# Mutating a nanobody against a DUF6894 domain-containing protein

## The starting design

The starting design is a nanobody that rests all three CDR loops on a DUF6894 domain-containing protein from Alphaproteobacteria, covering an acidic helix, a neighbouring strand and a proline-rich loop.

Target sequence: MPYYSFDLVVGEEFKNQGGIILEDIEVASDRADQLACELSQVKPELQQRGCAVRVTDRDQNEVYRTPLDPVPAWQR

Starting nanobody: QVQLQESGGGLVQPGGSLRLSCAASGSIFRIKLMGWYRQTPGNQRELVATIFSGGYTDYADSLKGRFTISRENAENTVYLQMNSLKPEDTAIYYCKYRAIDYNRGIYDYWGQGTQVTVSS

Backbone model:
Amino acid sequence: MPYYSFDLVVGEEFKNQGGIILEDIEVASDRADQLACELSQVKPELQQRGCAVRVTDRDQNEVYRTPLDPVPAWQR
Amino acid sequence: QVQLQESGGGLVQPGGSLRLSCAASGSIFRIKLMGWYRQTPGNQRELVATIFSGGYTDYADSLKGRFTISRENAENTVYLQMNSLKPEDTAIYYCKYRAIDYNRGIYDYWGQGTQVTVSS
């Protein structure tokens, strides 16, 4: 199963959030969306600053990126 | 309610080309990826190609080099350029959008399918 790494993107900086083996990139993209939502809620100072979560594969290719803003209502 | 509209299918000779397109109507909060799948009778749908909102693309290994996925961000439209078509490419082609629905979370939308037939 593929390895994916997750970074918090702040301006031009990448802050590693860890990595995990997941079934596929669709699952990794879902994880990234959930992480972005959690970070926006836990760290409100990151809101409205253009922050994002990015996903890289084992070859360090960026395969997905999702912004912290706006936060979807489905997370209750 | 989101509905997907596919177009561009039809009958084509071996070696020919087709360009499929798929557009979404309705309100989508955030599209994560768009893609194409195909299905022959008695088989599961198989991945053809996907493109993520950031531009990353993924293709089925057997189709690499003959098919190209692309998108128009302003129109939320995905395309599949199909070149050097072979009889084994005959199938129903479905578009899929994986999106974040504002109230339902992550959700997959599927088109109704468009027939591609490669025959003399």

Residues are numbered sequentially along each chain, not by an antibody scheme. Every structure and outcome here comes from prediction rather than measurement.

On the helix, binder Lys32 forms salt bridges with target Asp30 and Asp33, Lys96 with Glu26, and Arg98 with Glu26 and Asp30. In CDR2, Phe52 lies against target Ile25 and Tyr64, and Tyr56 against Val63. Binder Phe29, Ile100 and Tyr102 gather around target Pro72.

Each step is compared with the parent sequence, the best design up to that point.

## Step 1: lysine 32 to isoleucine, isoleucine 106 to leucine

This double mutant is expected to be a much weaker binder, and no reliable pose emerges. Isoleucine cannot reproduce the salt bridges of Lys32 or its hydrogen bonds to target Ser29. That seems more serious than the conservative swap at 106, beside target Asp30, but the two effects are not separated.

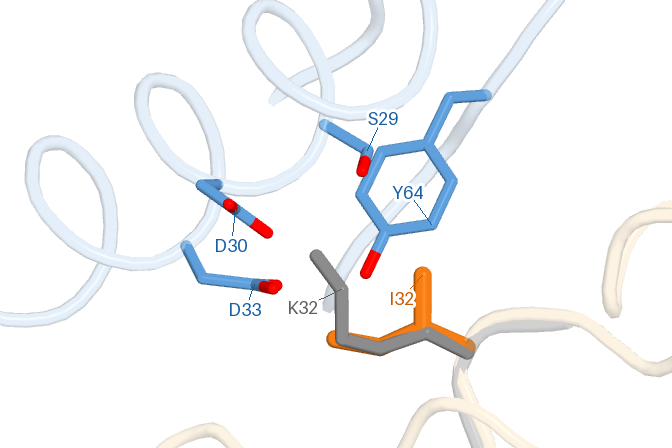
Lysine 32 to isoleucine, overlaid on the parent pose, with the old side chain gray, the new one orange, and target Ser29, Asp30, Asp33 and Tyr64 blue. Here and below, any dashes link polar atoms that lie close in one sampled model; some don't hold up in repeat predictions, and the text doesn't count them.

## Step 2: threonine 50 to arginine

With arginine at this CDR2 position, the nanobody is expected to be a stronger binder. Threonine makes no lasting contact, whereas arginine forms salt bridges with target Asp24 and Glu26. Its length and positive charge probably let it engage more of the acidic surface. Arg50 joins the parent sequence.

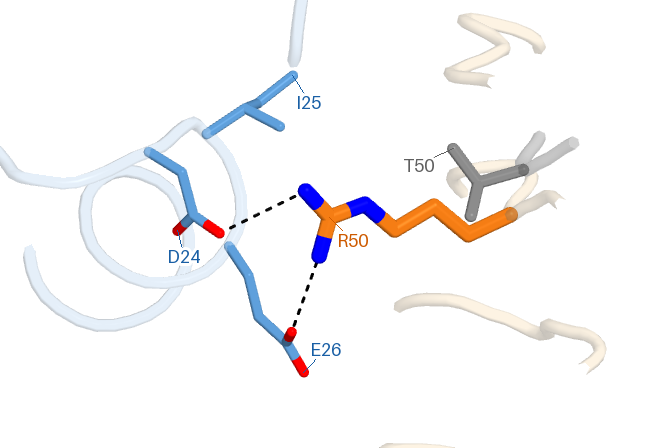
Threonine 50 to arginine, with target Asp24, Ile25 and Glu26.

## Step 3: lysine 96 to asparagine

Asparagine here in CDR3 is expected to give a much weaker binder. Short and neutral, it loses the salt bridge to target Glu26, and binder Arg50 also parts from target Asp24. New contacts between binder Ser53 and the strand apparently do not compensate, and Lys96 stays.

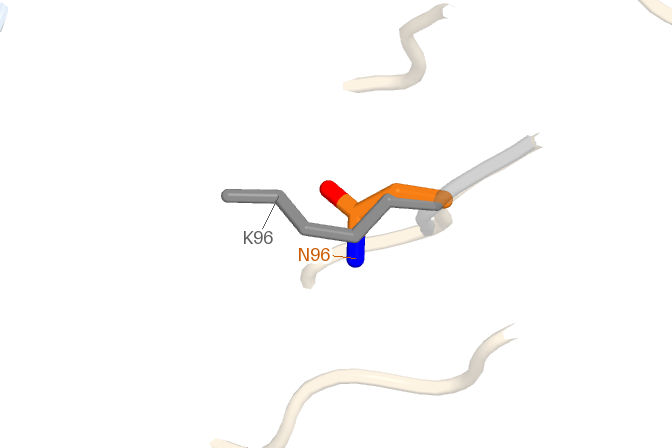
Lysine 96 to asparagine, with the old binder overlaid on the new pose and no target residue near enough to draw.

## Step 4: tyrosine 56 to methionine

The methionine variant is expected to be a weaker binder and is set aside. Both side chains touch target Ile25 and Val63, so a change of partners is not the explanation. A rigid ring may fit this patch better than a flexible chain.

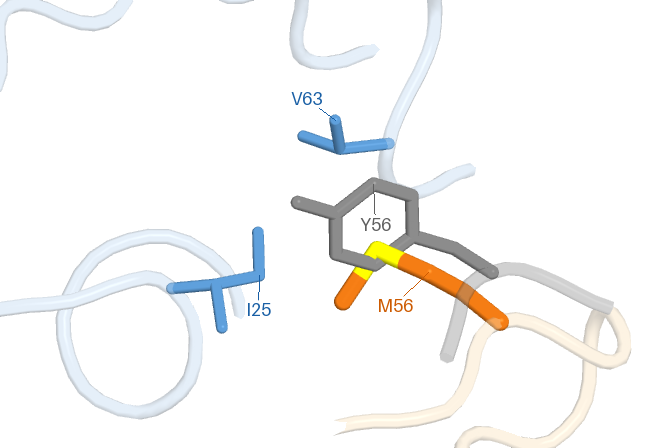
Tyrosine 56 to methionine, with target Ile25 and Val63.

## Step 5: glycine 105 to alanine

A weaker binder is expected from this CDR3 mutation. Glycine only grazes target Ala73 and Trp74, and alanine holds no consistent contact. The pose shifts, however, and binder Phe52 and Tyr56 lose some packing against the helix. Glycine, which is retained, may permit a loop shape that alanine disfavors.

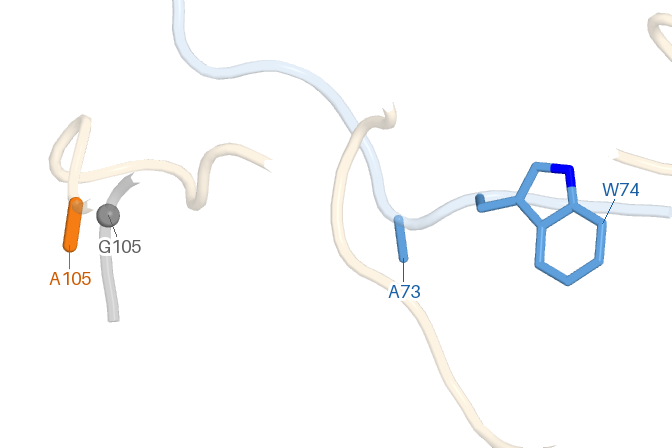
Glycine 105 to alanine, with target Ala73 and Trp74.

## Step 6: tyrosine 56 to glutamate

With glutamate, the design is expected to be a far weaker binder, and it cannot be placed with confidence. The mutation swaps a ring lying on target Ile25 and Val63 for a negative charge, plausibly a poor match for a hydrophobic patch on an acidic protein. Tyr56 stays.

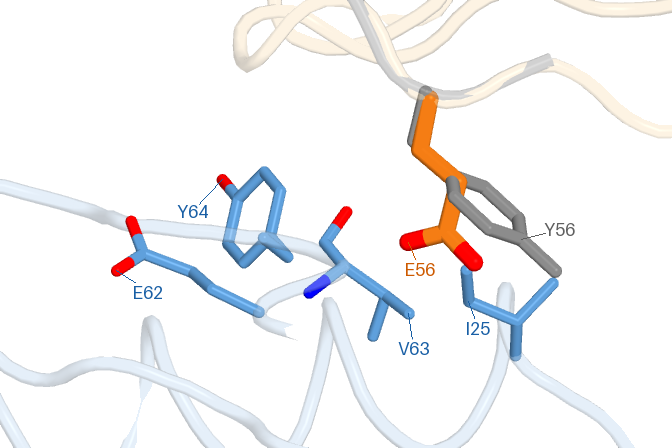
Tyrosine 56 to glutamate, overlaid on the parent pose, with target Ile25, Glu62, Val63 and Tyr64.

## Step 7: arginine 50 to threonine, isoleucine 100 to arginine

Together these are expected to make a much weaker binder, with no dependable pose, and neither is kept. Thr50 cannot form the salt bridges of arginine, yet the starting design docks with it. The lost pose therefore points to Arg100, which probably disrupts the packing of isoleucine against target Asp33, Val71 and Trp74.

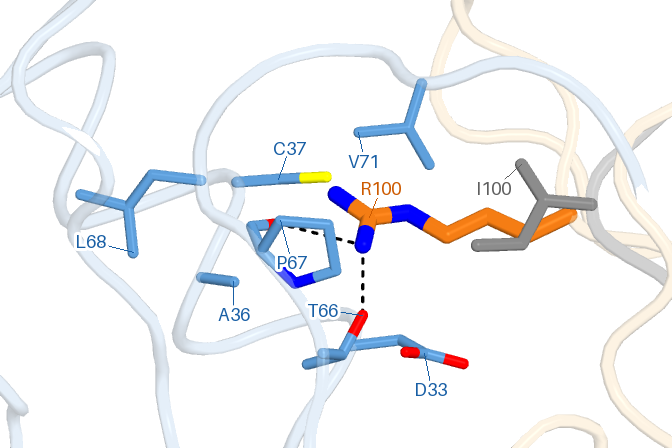
Isoleucine 100 to arginine, with target residues including Asp33, Cys37 and Val71.

## Step 8: tyrosine 56 to phenylalanine, arginine 98 to aspartate

This pair is expected to yield a far weaker binder and is discarded. No convincing complex forms. Aspartate puts a negative charge where Arg98 bridges target Glu26 and Asp30, so repulsion is a likely cause, although the loss of the Tyr56 hydroxyl may contribute.

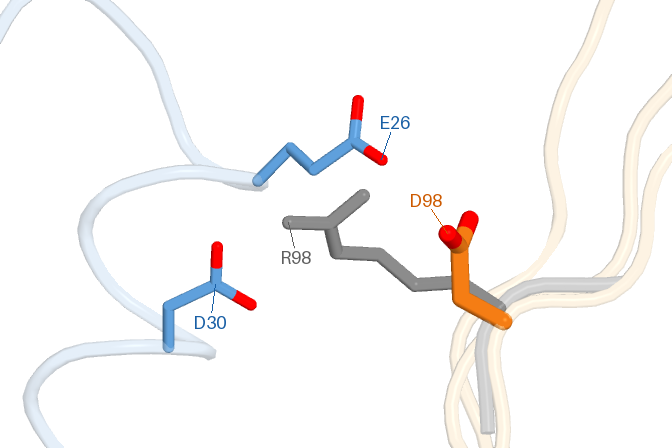
Arginine 98 to aspartate, overlaid on the parent pose, with target Glu26 and Asp30.

## Step 9: glycine 54 to threonine

The threonine variant is expected to be a stronger binder and becomes the parent sequence. Where glycine has no stable partner, threonine hydrogen-bonds to the backbone of target Val63 and nestles against Val63 and Tyr64. A small side chain bearing both a hydroxyl and a methyl group seems well suited to joining CDR2 to the strand.

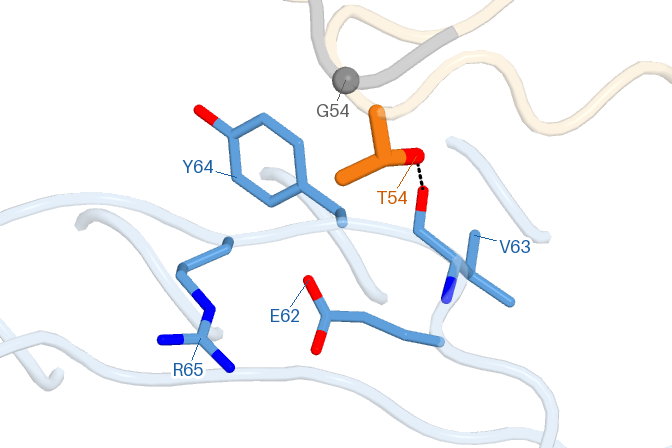
Glycine 54 to threonine, with target Glu62, Val63, Tyr64 and Arg65.

## Step 10: tyrosine 102 to glutamate

Glutamate at this CDR3 position is expected to give a binder of similar strength. Tyrosine touches target Ala73 and shares a backbone hydrogen bond with it, while glutamate merely brushes Pro70 and Val71. Either those contacts matter little, or gains elsewhere, such as binder Arg104 against target Cys37, offset them. The parent sequence stands.

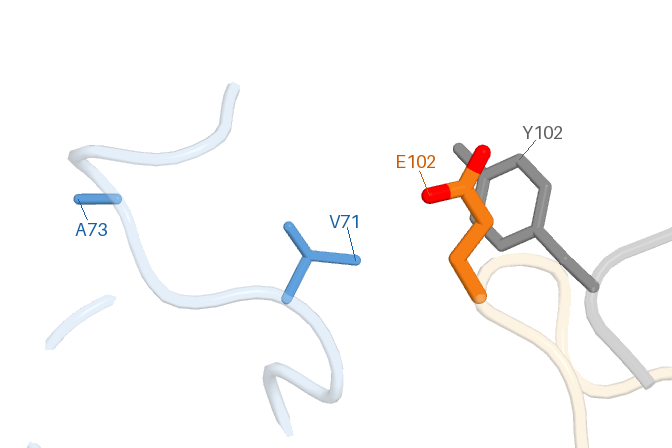
Tyrosine 102 to glutamate, with target Val71 and Ala73.

## Step 11: tyrosine 56 to isoleucine

A much weaker binder is expected with isoleucine, so it is not adopted. In the current parent, tyrosine contacts target Ile25 and Val63 and hydrogen-bonds to Asp57; isoleucine keeps only Val63. Taken with methionine, this suggests that hydrophobicity alone is insufficient, and that the reach, shape or hydroxyl of tyrosine matters.

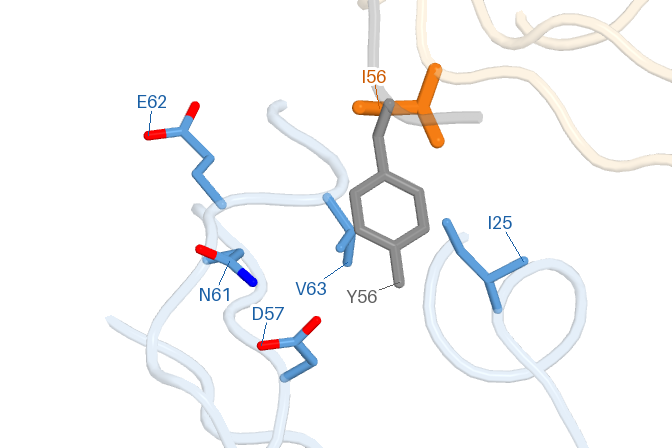
Tyrosine 56 to isoleucine, with target residues including Ile25, Asp57 and Val63.

## Step 12: tyrosine 102 to tryptophan

The tryptophan variant is expected to bind about as well as the parent, which stays unchanged. The larger ring trades target Ala73 for Val71 and Pro72. Since glutamate is also tolerated, this position appears to demand little of its side chain.

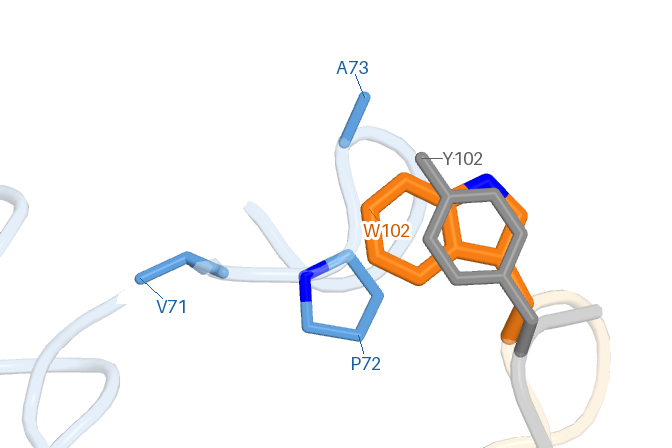
Tyrosine 102 to tryptophan, with target Val71, Pro72 and Ala73.

## Step 13: isoleucine 106 to valine

Shortening this CDR3 residue is expected to leave a comparable binder. Valine still rests on target Asp30, so the extra carbon of isoleucine seems dispensable. The mutation is not carried forward.

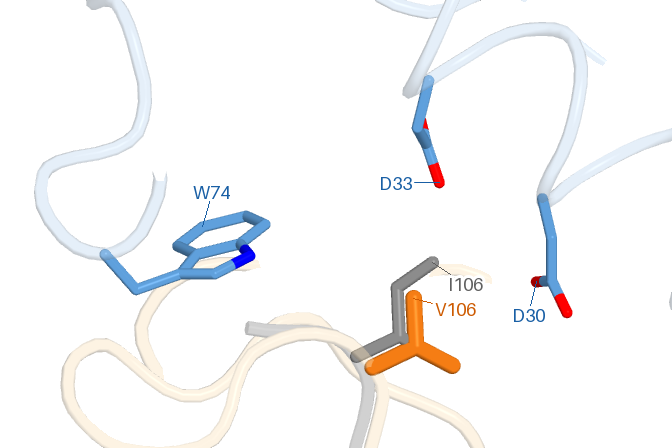
Isoleucine 106 to valine, with target Asp30, Asp33 and Trp74.

## Step 14: phenylalanine 52 to serine, asparagine 103 to serine

This double mutant is expected to be a stronger binder, and both serines enter the parent sequence. Phe52 covers target Ile25, Val63 and Tyr64; Ser52 instead hydrogen-bonds to the Val63 backbone. Binder Leu33 and Arg50 now reach target Ile25, perhaps using the vacated space, though Arg50 gives up Glu26. Position 103 stays peripheral, skimming target Trp74 instead of Ala73. The contacts change more around 52, but neither mutation is tested alone.

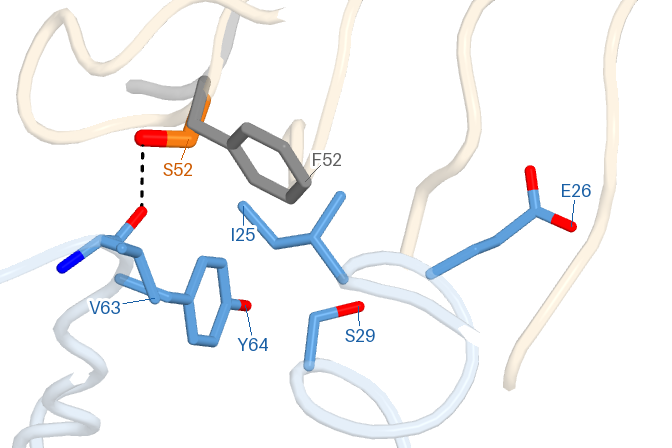
Phenylalanine 52 to serine, with target residues including Ile25, Val63 and Tyr64.

## Step 15: leucine 33 to serine

Serine at this CDR1 position is expected to produce a far weaker binder. Leucine lies against target Ile25 and Glu26, whereas serine scarcely reaches Glu26, and binder Arg98 loses its salt bridge to that residue. Leu33 is kept; its bulk may both cover the helix and support the neighbouring charge pairs.

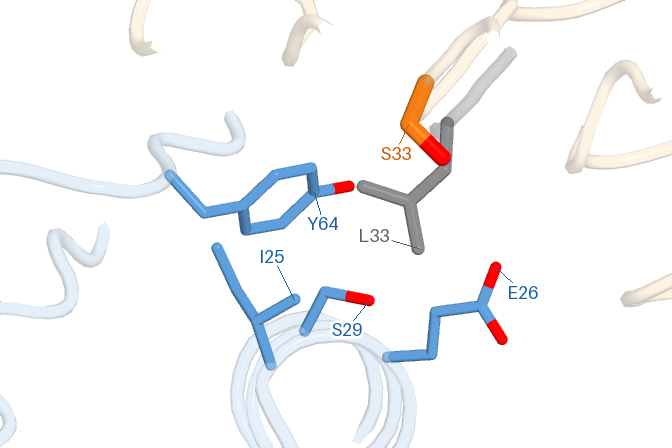
Leucine 33 to serine, with target Ile25, Glu26, Ser29 and Tyr64.

## Step 16: arginine 50 to threonine

On its own, this reversion is expected to give a weaker binder. It removes the salt bridge to target Asp24 and the packing against Asp24 and Ile25, and binder Thr54 loses its hydrogen bond to target Val63. Arginine seems useful even without its Glu26 contact, and it stays.

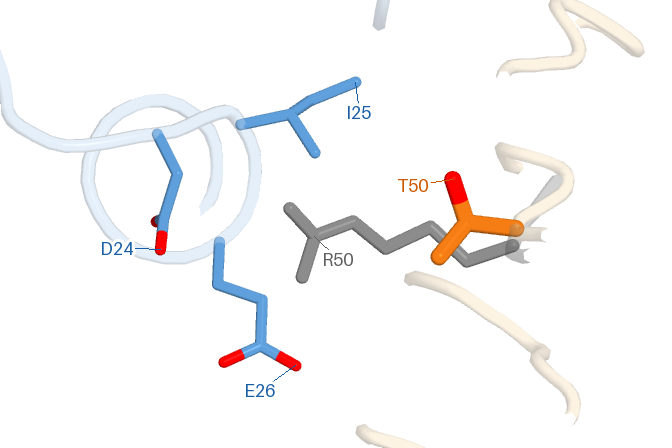
Arginine 50 to threonine, with target Asp24, Ile25 and Glu26.

## Step 17: lysine 32 to threonine

The result is expected to be a much weaker binder, so Lys32 remains. Threonine touches and hydrogen-bonds to target Tyr64, but the bonds to Ser29, Asp30 and Asp33 disappear and the pose moves. This single mutation supports the inference from step 1 that a long, positive side chain anchors CDR1 to the helix.

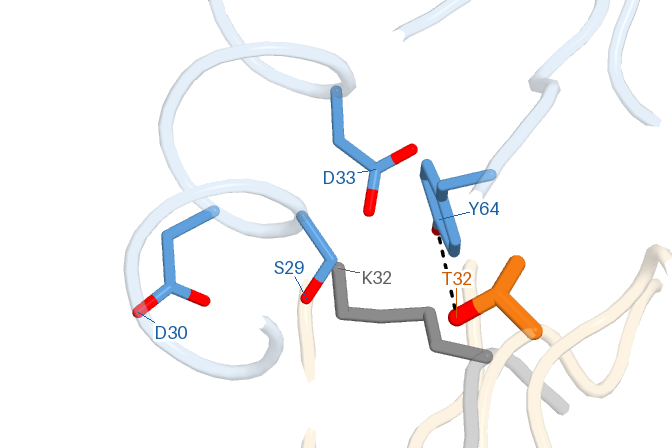
Lysine 32 to threonine, with target Ser29, Asp30, Asp33 and Tyr64.

## The final design

The best design comes from step 14 and is expected to be a much stronger binder than the start. It carries threonine 50 to arginine, phenylalanine 52 to serine, glycine 54 to threonine and asparagine 103 to serine.

Final nanobody: QVQLQESGGGLVQPGGSLRLSCAASGSIFRIKLMGWYRQTPGNQRELVARISSTGYTDYADSLKGRFTISRENAENTVYLQMNSLKPEDTAIYYCKYRAIDYSRGIYDYWGQGTQVTVSS

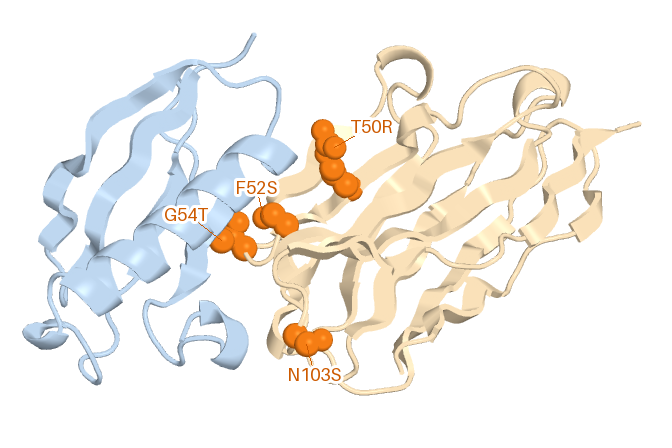
The final complex, with the target pale blue, the binder pale orange and side chains that differ from the start as orange spheres.

## What this target wants from a binder

The predictions favor long, positive side chains facing the acidic surface: binder Lys32 for target Asp30 and Asp33, Lys96 and Arg98 around Glu26, and Arg50 for Asp24. They also favor packing around target Ile25, supplied by binder Leu33 and the aromatic Tyr56, and a hydrophobic residue at binder position 100 against target Trp74.

Along the strand, small hydroxyl-bearing residues at binder positions 52 to 54 hydrogen-bond to the target backbone, with the clearest evidence for Thr54. Binder position 102 tolerates quite different side chains, and 106 accepts valine.

The predictions argue against removing the positive anchors, shrinking Leu33, enlarging Gly105 or putting a non-aromatic residue at 56. An acid at 98 and arginine at 100 also look unfavorable. Even on this acidic target, added positive charge appears to help only where it reaches a partner without disturbing the packing.